Mutating a minibinder against the curli chaperone CsgH

The target is CsgH, a curli-like amyloid fiber formation chaperone from Hymenobacter: MLQGGQAPSAPAACQAYLETRLEGNILTLRGQGQNNTAQPLHLRYELITSRQGQAGTSRNAQSGSVTLVPNHKTTLSQTSFNVSPADHYQVHLRLLDSNNHVLAHDSLLQ

The starting design is an 83-residue minibinder: VSLVIVLKVPKGKSDKPITLTIDLRKDSEEIRKQIEEALKKSRHVTLTLRSPDGKGPKAYTMTFIIPPDQPDPRFEFTLEPPQ

Computed backbone of the complex, before any changes:
Amino acid sequence: MLQGGQAPSAPAACQAYLETRLEGNILTLRGQGQNNTAQPLHLRYELITSRQGQAGTSRNAQSGSVTLVPNHKTTLSQTSFNVSPADHYQVHLRLLDSNNHVLAHDSLLQ
Amino acid sequence: VSLVIVLKVPKGKSDKPITLTIDLRKDSEEIRKQIEEALKKSRHVTLTLRSPDGKGPKAYTMTFIIPPDQPDPRFEFTLEPPQ
Repeated sequence: MLQGGQAPSAPAACQAYLETRLEGNILTLRGQGQNNTAQPLHLRYELITSRQGQAGTSRNAQSGSVTLVPNHKTTLSQTSFNVSPADHYQVHLRLLDSNNHVLAHDSLLQ
Repeated sequence: VSLVIVLKVPKGKSDKPITLTIDLRKDSEEIRKQIEEALKKSRHVTLTLRSPDGKGPKAYTMTFIIPPDQPDPRFEFTLEPPQ
């Protein structure tokens, strides 16, 4: 009897990473995209940050196009802002294809 | 204040930091132009939002560092001061 084997599913083609670092009262965010394939990926990214606190409310969104190098983690954007213990903030990083389908997402909620 | 800033290919931009102090009491179109001009010149821009009464210490800072290989970044801002 011949074995009808199927290859295991490949890992996701790309991944989104939010790298965060808090030093004193400055929160730094690096949005990164990892290309897990052997071919360049031509994608869009969105980095959306919102913050609510006693000093007010702010939302900012940064987006753009990027080509992810094969088998490489690419920095897409970097932002920082001051925070206080009473602030609430949400950060979402999305990678999208040319049809605006979300391929990968990472988030931070505080 | 809601602002949309779309940058085309960032040719000639430097990584020399630019810091802006933004007064949210000013006309929103003046604020937009001020931020847009800085983002056109530098990949490293810090915005400092001034108190609504214009007298107190700075309330918020935020810094954007755009990688040099990032074409055509788009920025949207919604900034609401406390009342």

All structures and binding outcomes here are computed predictions, with no experimental measurement behind them.

The site consists mainly of two target strands, each paired with a binder strand through backbone hydrogen bonds. Binder strand 4 uses T61, T63 and I65 to pair with target N82, S80 and Q78. Binder strand 5 uses R74, E76, T78 and E80 to pair with target S63, A61, R59 and T57. The loop connecting the binder strands reaches target Y45, T75 and L76, while at the other end binder Y60 rests against target R51 and A55.

Round 1 tries P81L and P82V at the end of strand 5, and predicted affinity is essentially unchanged. Position 81 stays marginal. V82, which has the backbone NH that proline lacks, trades contact with target A55 and G56 for pairing with target T57. The starting design stays.

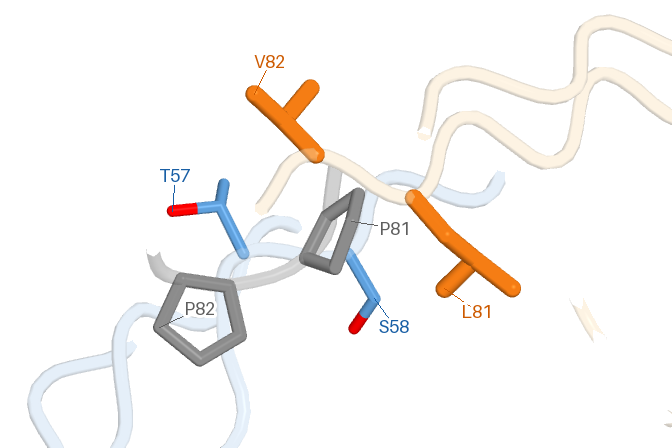
P81L and P82V near target T57 and S58, with old side chains gray (overlaid on the new pose), new ones orange and target residues blue. Only one of the repeated predictions is pictured each time, with dashes for its possible hydrogen bonds; some don't hold up in repeat predictions, and the text doesn't count them.

Round 2 combines T61V, D72A, E76Q and F77N, and predicted affinity falls. Strand positions 61 and 76 keep their backbone bonds, but loop residue 72 loses its faint contact. Elsewhere, binder Y60 leaves target A55 and binder Q70 leaves target Y45. The cost may therefore be indirect, and no single mutation can be blamed.

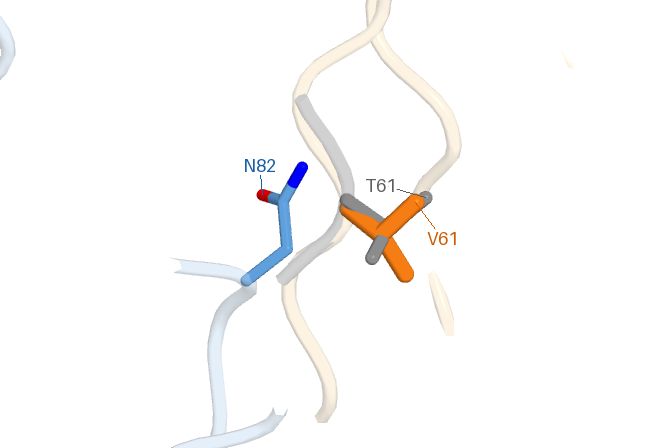
T61V beside target N82.

Round 3 puts E76W and F77H into strand 5, and the calculation disfavors the pair. W76 keeps its pairing with target A61, lies against that residue and adds a backbone hydrogen bond to target N60. H77 makes only glancing contact, as the phenylalanine does. These contacts don't explain the decline.

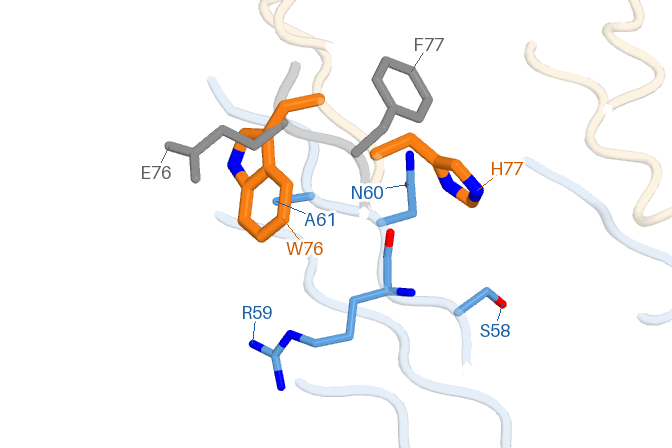
E76W and F77H along target S58 to A61.

Round 4 makes Y60Q, E76Q, L79E and P82D, which together are predicted to destabilize the complex. Glutamine at 60 reproduces neither the tyrosine's contact with target R51 and A55 nor its hydrogen bond to the target G56 backbone. Position 76 stops pairing with target A61, and positions 79 and 82 only skim the surface. Losing the ring is one plausible cause among several.

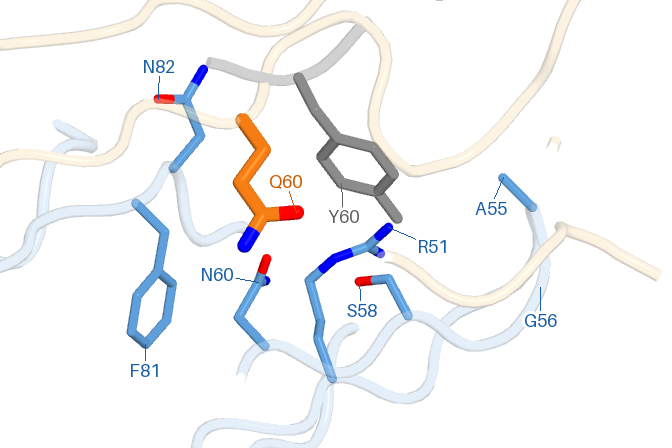
Y60Q with target R51, A55, G56 and S58.

Round 5 pairs I66L in the loop with F77D in strand 5, and predicted affinity falls sharply. The original residues only graze the target, at Q62 and at R59 and N60 respectively. The mutant cannot be placed reliably, so there are no new contacts to interpret. Aspartate's poor strand propensity may contribute.

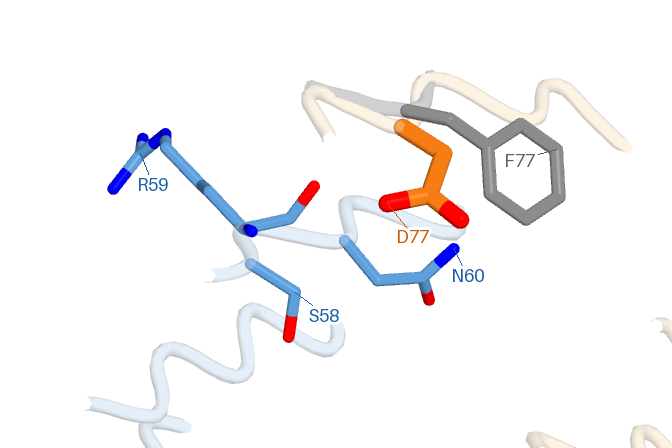
F77D near target S58, R59 and N60.

Round 6 brings P67D, P71A, L79M and P82Y, and the design is predicted to bind more weakly. Before the change, binder P67 sits against target T75 and L76, and binder P82 against target A55 and G56. Afterward the pose is too uncertain to read, though removing three prolines could loosen the loops.

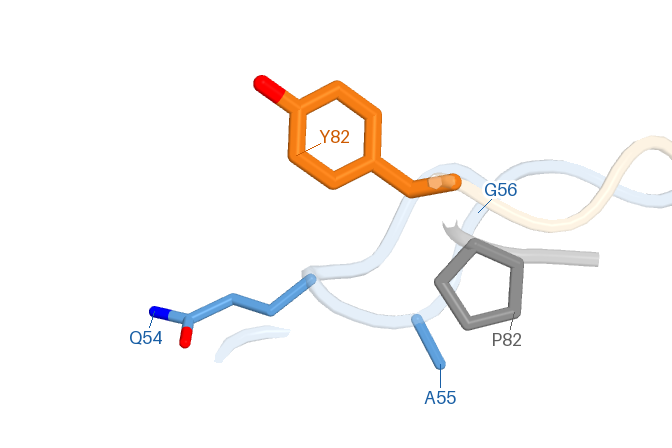
P82Y near target Q54, A55 and G56.

Round 7 tries I66F and P81V, and predicted affinity rises sharply. Where isoleucine only brushes target Q62, the larger F66 settles against it, plausibly because a flat ring suits the planar glutamine amide. Binder F64 and the I65 backbone also engage that glutamine as binder F75 lets go. V81 remains peripheral, so F66 looks the likelier cause, though it is not tested alone. Both mutations carry forward.

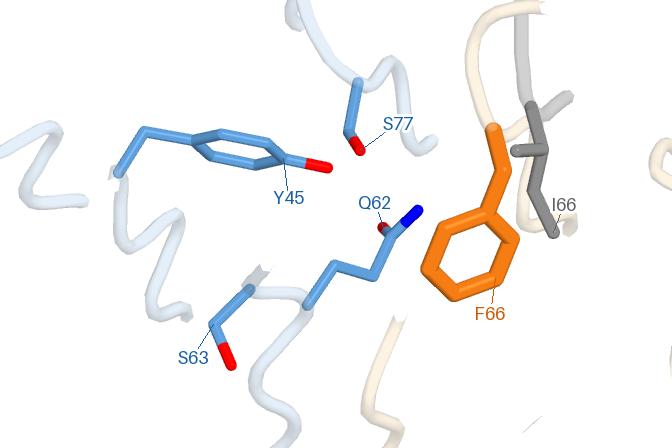
I66F among target Y45, Q62, S63 and S77.

Round 8 adds F64P, I65V, P71E and P82D, and the set is predicted to stabilize the complex further. Replacing the loop prolines frees their backbone nitrogens, which may help: E71 now pairs with target S65, and D82 with target A55. In strand 4, P64 keeps contact with target Q62 but not N60, while V65 holds target Q78 and gains a backbone hydrogen bond to target S77. All four join the best design so far.

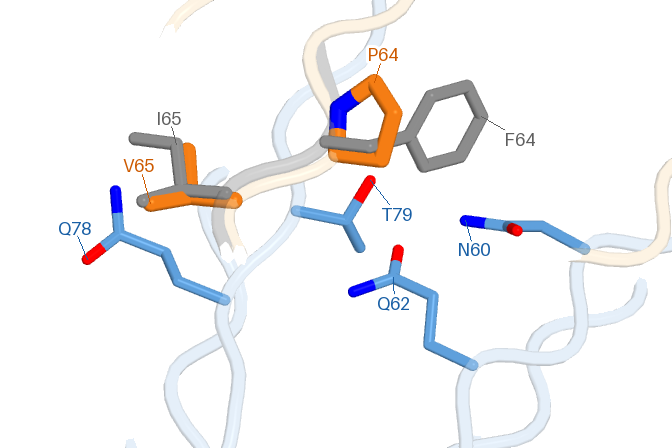
I65V and F64P with target N60, Q62, Q78 and T79.

Round 9 makes G12P and M62I, and the design is predicted to bind more tightly. Loop position 12 has no lasting target contact either way, and I62 lies against target N60 as methionine does. Binder Y60 regains its hydrogen bond to target G56. A stiffer loop or a strand-favoring, beta-branched residue might explain the gain, and both mutations are kept.

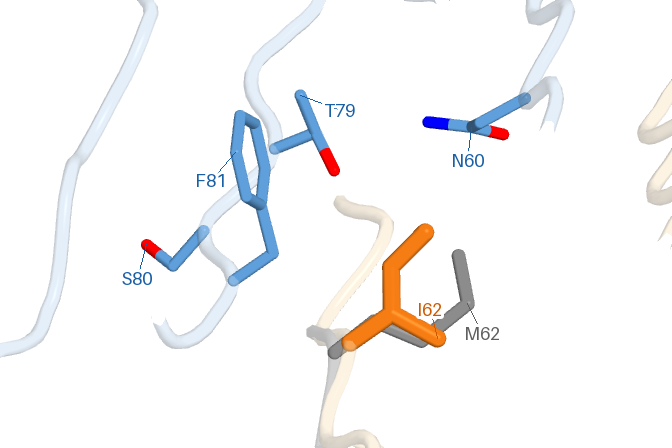
M62I with target N60, T79, S80 and F81.

Round 10 tests P57M and F75L, and the calculation is indifferent. Loop position 57 loses contact with target A55, and binder Y60 loses its bond to target G56, suggesting that this bond is dispensable. Position 75 only skims target N60 to Q62 with either side chain. Neither mutation is kept.

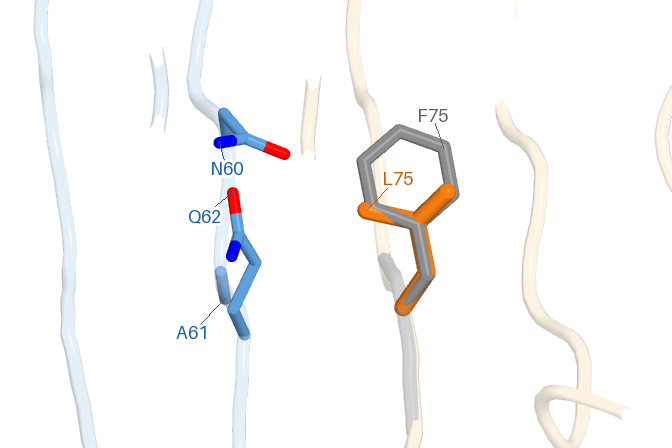
F75L beside target N60, A61 and Q62.

Round 11 introduces P64N and P67L, which are predicted to destabilize the complex strongly. N64 gains hydrogen bonds to target N60 and Q62, and L67 still covers target T75 and L76, but binder V65 loses its bond to target S77. The prolines may hold the end of strand 4 and the loop in a shape worth more than the added bonds. Both prolines stay.

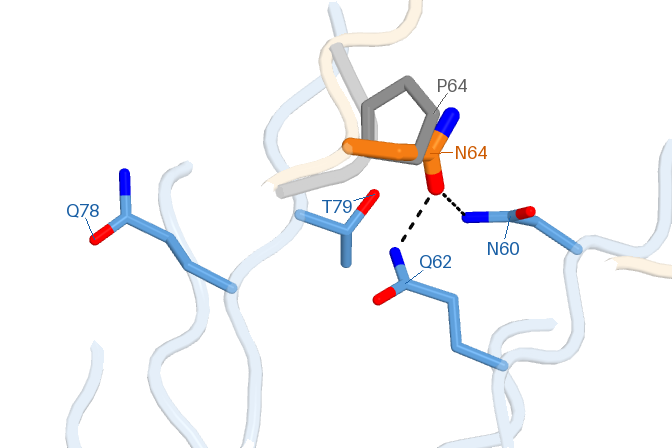
P64N with target N60, Q62, Q78 and T79.

Round 12 places R74L and E80V in strand 5, and predicted affinity holds level. Their backbones still pair with target S63 and T57, so the charged side chains seem to matter little here. The best design so far is unchanged.

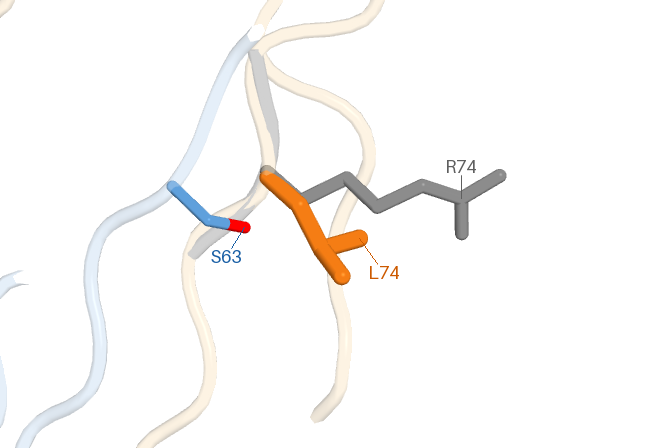
R74L beside target S63.

Round 13 makes I62V and V65L in strand 4, with no appreciable change in predicted binding. The smaller V62 draws back from target N60, while L65 preserves the valine's contacts with target S77 and Q78. These conservative swaps are tolerated but not adopted.

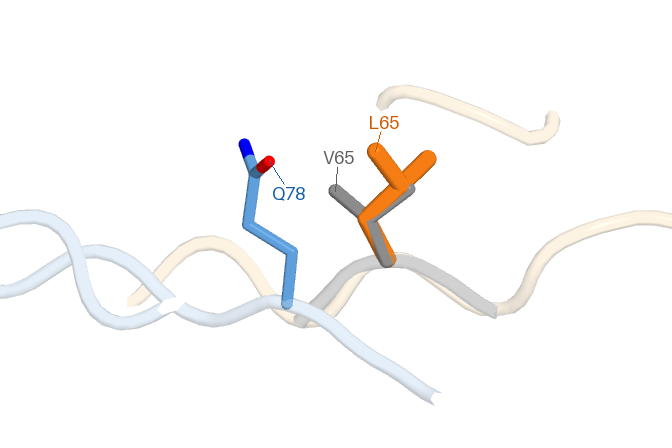
V65L beside target Q78.

Round 14 tries K55R and Y60A, and the design is predicted to bind much more weakly. Loop position 55 stays off the target. Alanine at 60 gives up the tyrosine's contacts with target R51, A55 and G56, leaving only a slight touch on target N82. Together with round 4, this points to the ring as an anchor, although neither round isolates it.

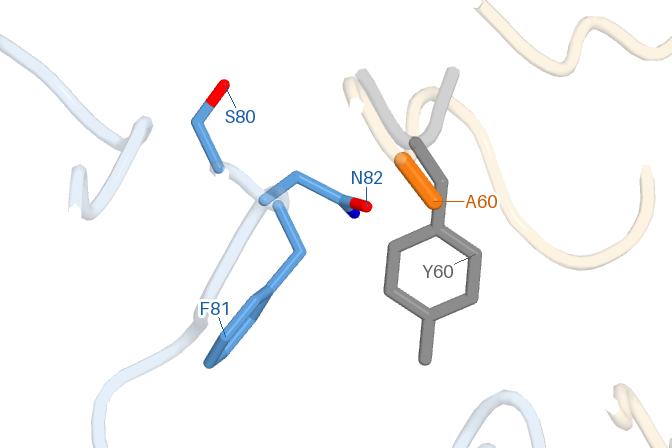
Y60A near target S80, F81 and N82, with the old binder overlaid on the new pose.

Round 15 combines F66L and E76G, and the calculation strongly disfavors them. L66 loses target Q62, and strand 5 slips in register: position 76 pairs with target S63 instead of A61, which binder T78 takes over. Binder T61 also separates from target N82. The missing ring, a flexible glycine in mid-strand, or both could allow the slip.

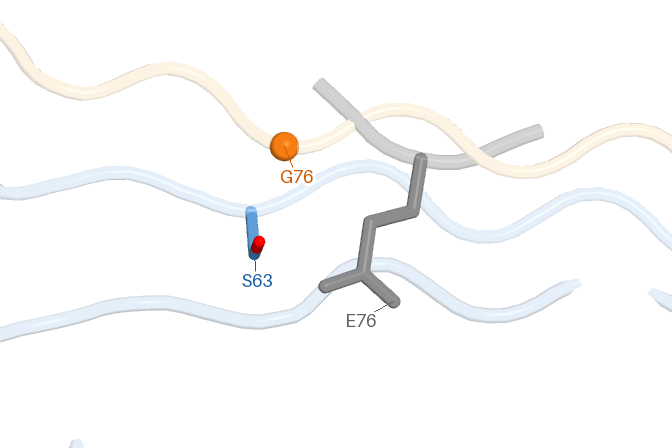
E76G near target S63, with the old binder overlaid on the new pose.

Round 16 makes V65H and E71Q, and predicted affinity drops steeply. The binder adopts a different pose, with H65 against target Y45, V66 and L76 rather than paired with target Q78. Q71 no longer pairs with target S65. The new histidine contacts apparently cannot replace the lost strand pairing.

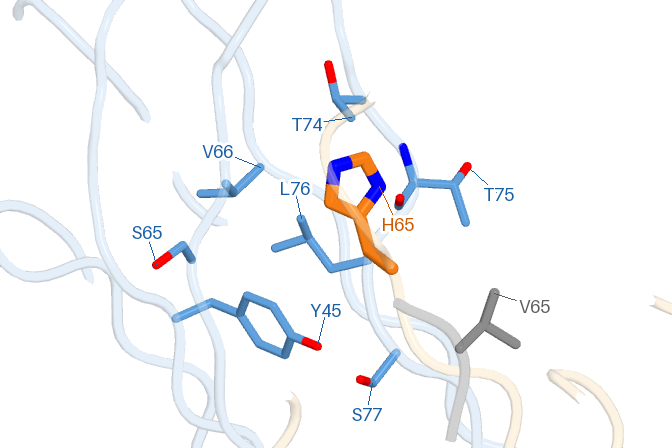
V65H among target Y45, V66, T75 and L76, with the old binder overlaid on the new pose.

Round 17 puts E71G and P73I in the connecting loop, and they are predicted to destabilize the complex greatly. G71 loses the pairing with target S65, while position 73 remains marginal. Binder V65 also loses contacts with target S77 and Q78. Adding a glycine while removing a proline probably makes the loop too mobile.

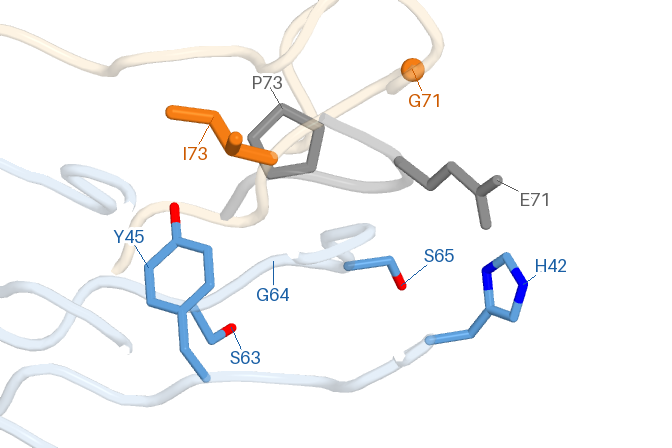
E71G and P73I near target Y45, S63, G64 and S65.

Round 18 pairs P64K with V65L, and the design is predicted to bind far more weakly. K64 still meets target Q62, but strand 4 loses its backbone pairing with target Q78, S80 and N82. Since V65L is tolerated in round 13, suspicion falls on P64K or on the combination, in line with round 11.

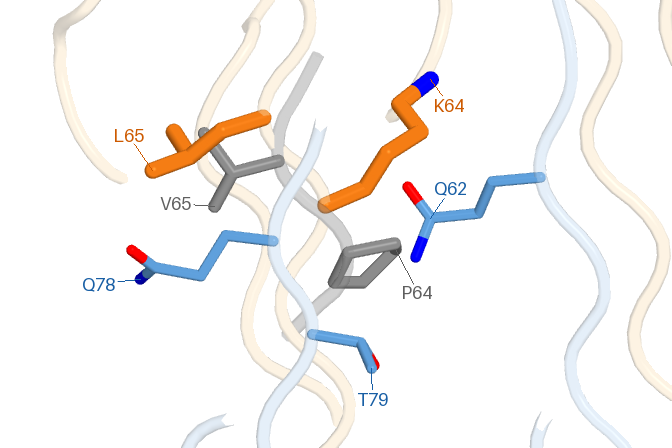
V65L and P64K with target Q62, Q78 and T79.

The best design overall comes from round 9 and carries G12P, M62I, F64P, I65V, I66F, P71E, P81V and P82D. It is predicted to bind far more tightly than the start, with a confidently modelled interface.

Its sequence is: VSLVIVLKVPKPKSDKPITLTIDLRKDSEEIRKQIEEALKKSRHVTLTLRSPDGKGPKAYTITPVFPPDQEDPRFEFTLEVDQ

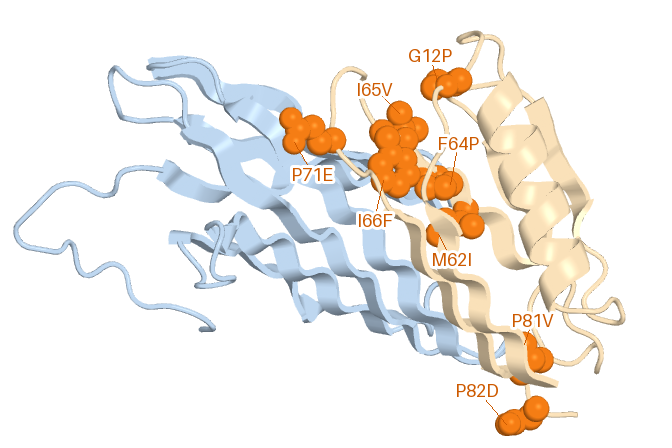
The final complex, with the target pale blue, the binder pale orange and side chains that differ from the start as orange spheres.

The predictions favor a binder that pairs with both target strands and stays in register. Binder positions 61, 63 and 65 pair with target N82, S80 and Q78, while 71, 74, 76, 78 and 80 follow the target from S65 back to T57. Because these are backbone bonds, some side chains can vary: 74 and 80 accept charged or aliphatic residues, and 62 and 65 accept modest aliphatic swaps.

The side chains that seem to matter most are a tyrosine at 60 against target R51, A55 and G56, and a phenylalanine at 66 against target Q62. Binder Q70 supplies hydrogen bonds to target Y45 and the L76 backbone, and the hydrophobic binder residues I62, F77 and L79 cover the patch formed by target S58 and N60. Around the connecting loop, the calculation favors keeping prolines at 64, 67 and 73, with glutamate at 71.

The changes to avoid, all inferred from mutations made in combination, are removing the rings at 60 or 66, polar replacements at 77, histidine at 65, glycine at 71 or 76, and replacing those prolines. Extra hydrogen bonds alone do not reliably raise predicted affinity, which appears to depend more on keeping the paired strands and their aromatic anchors in place.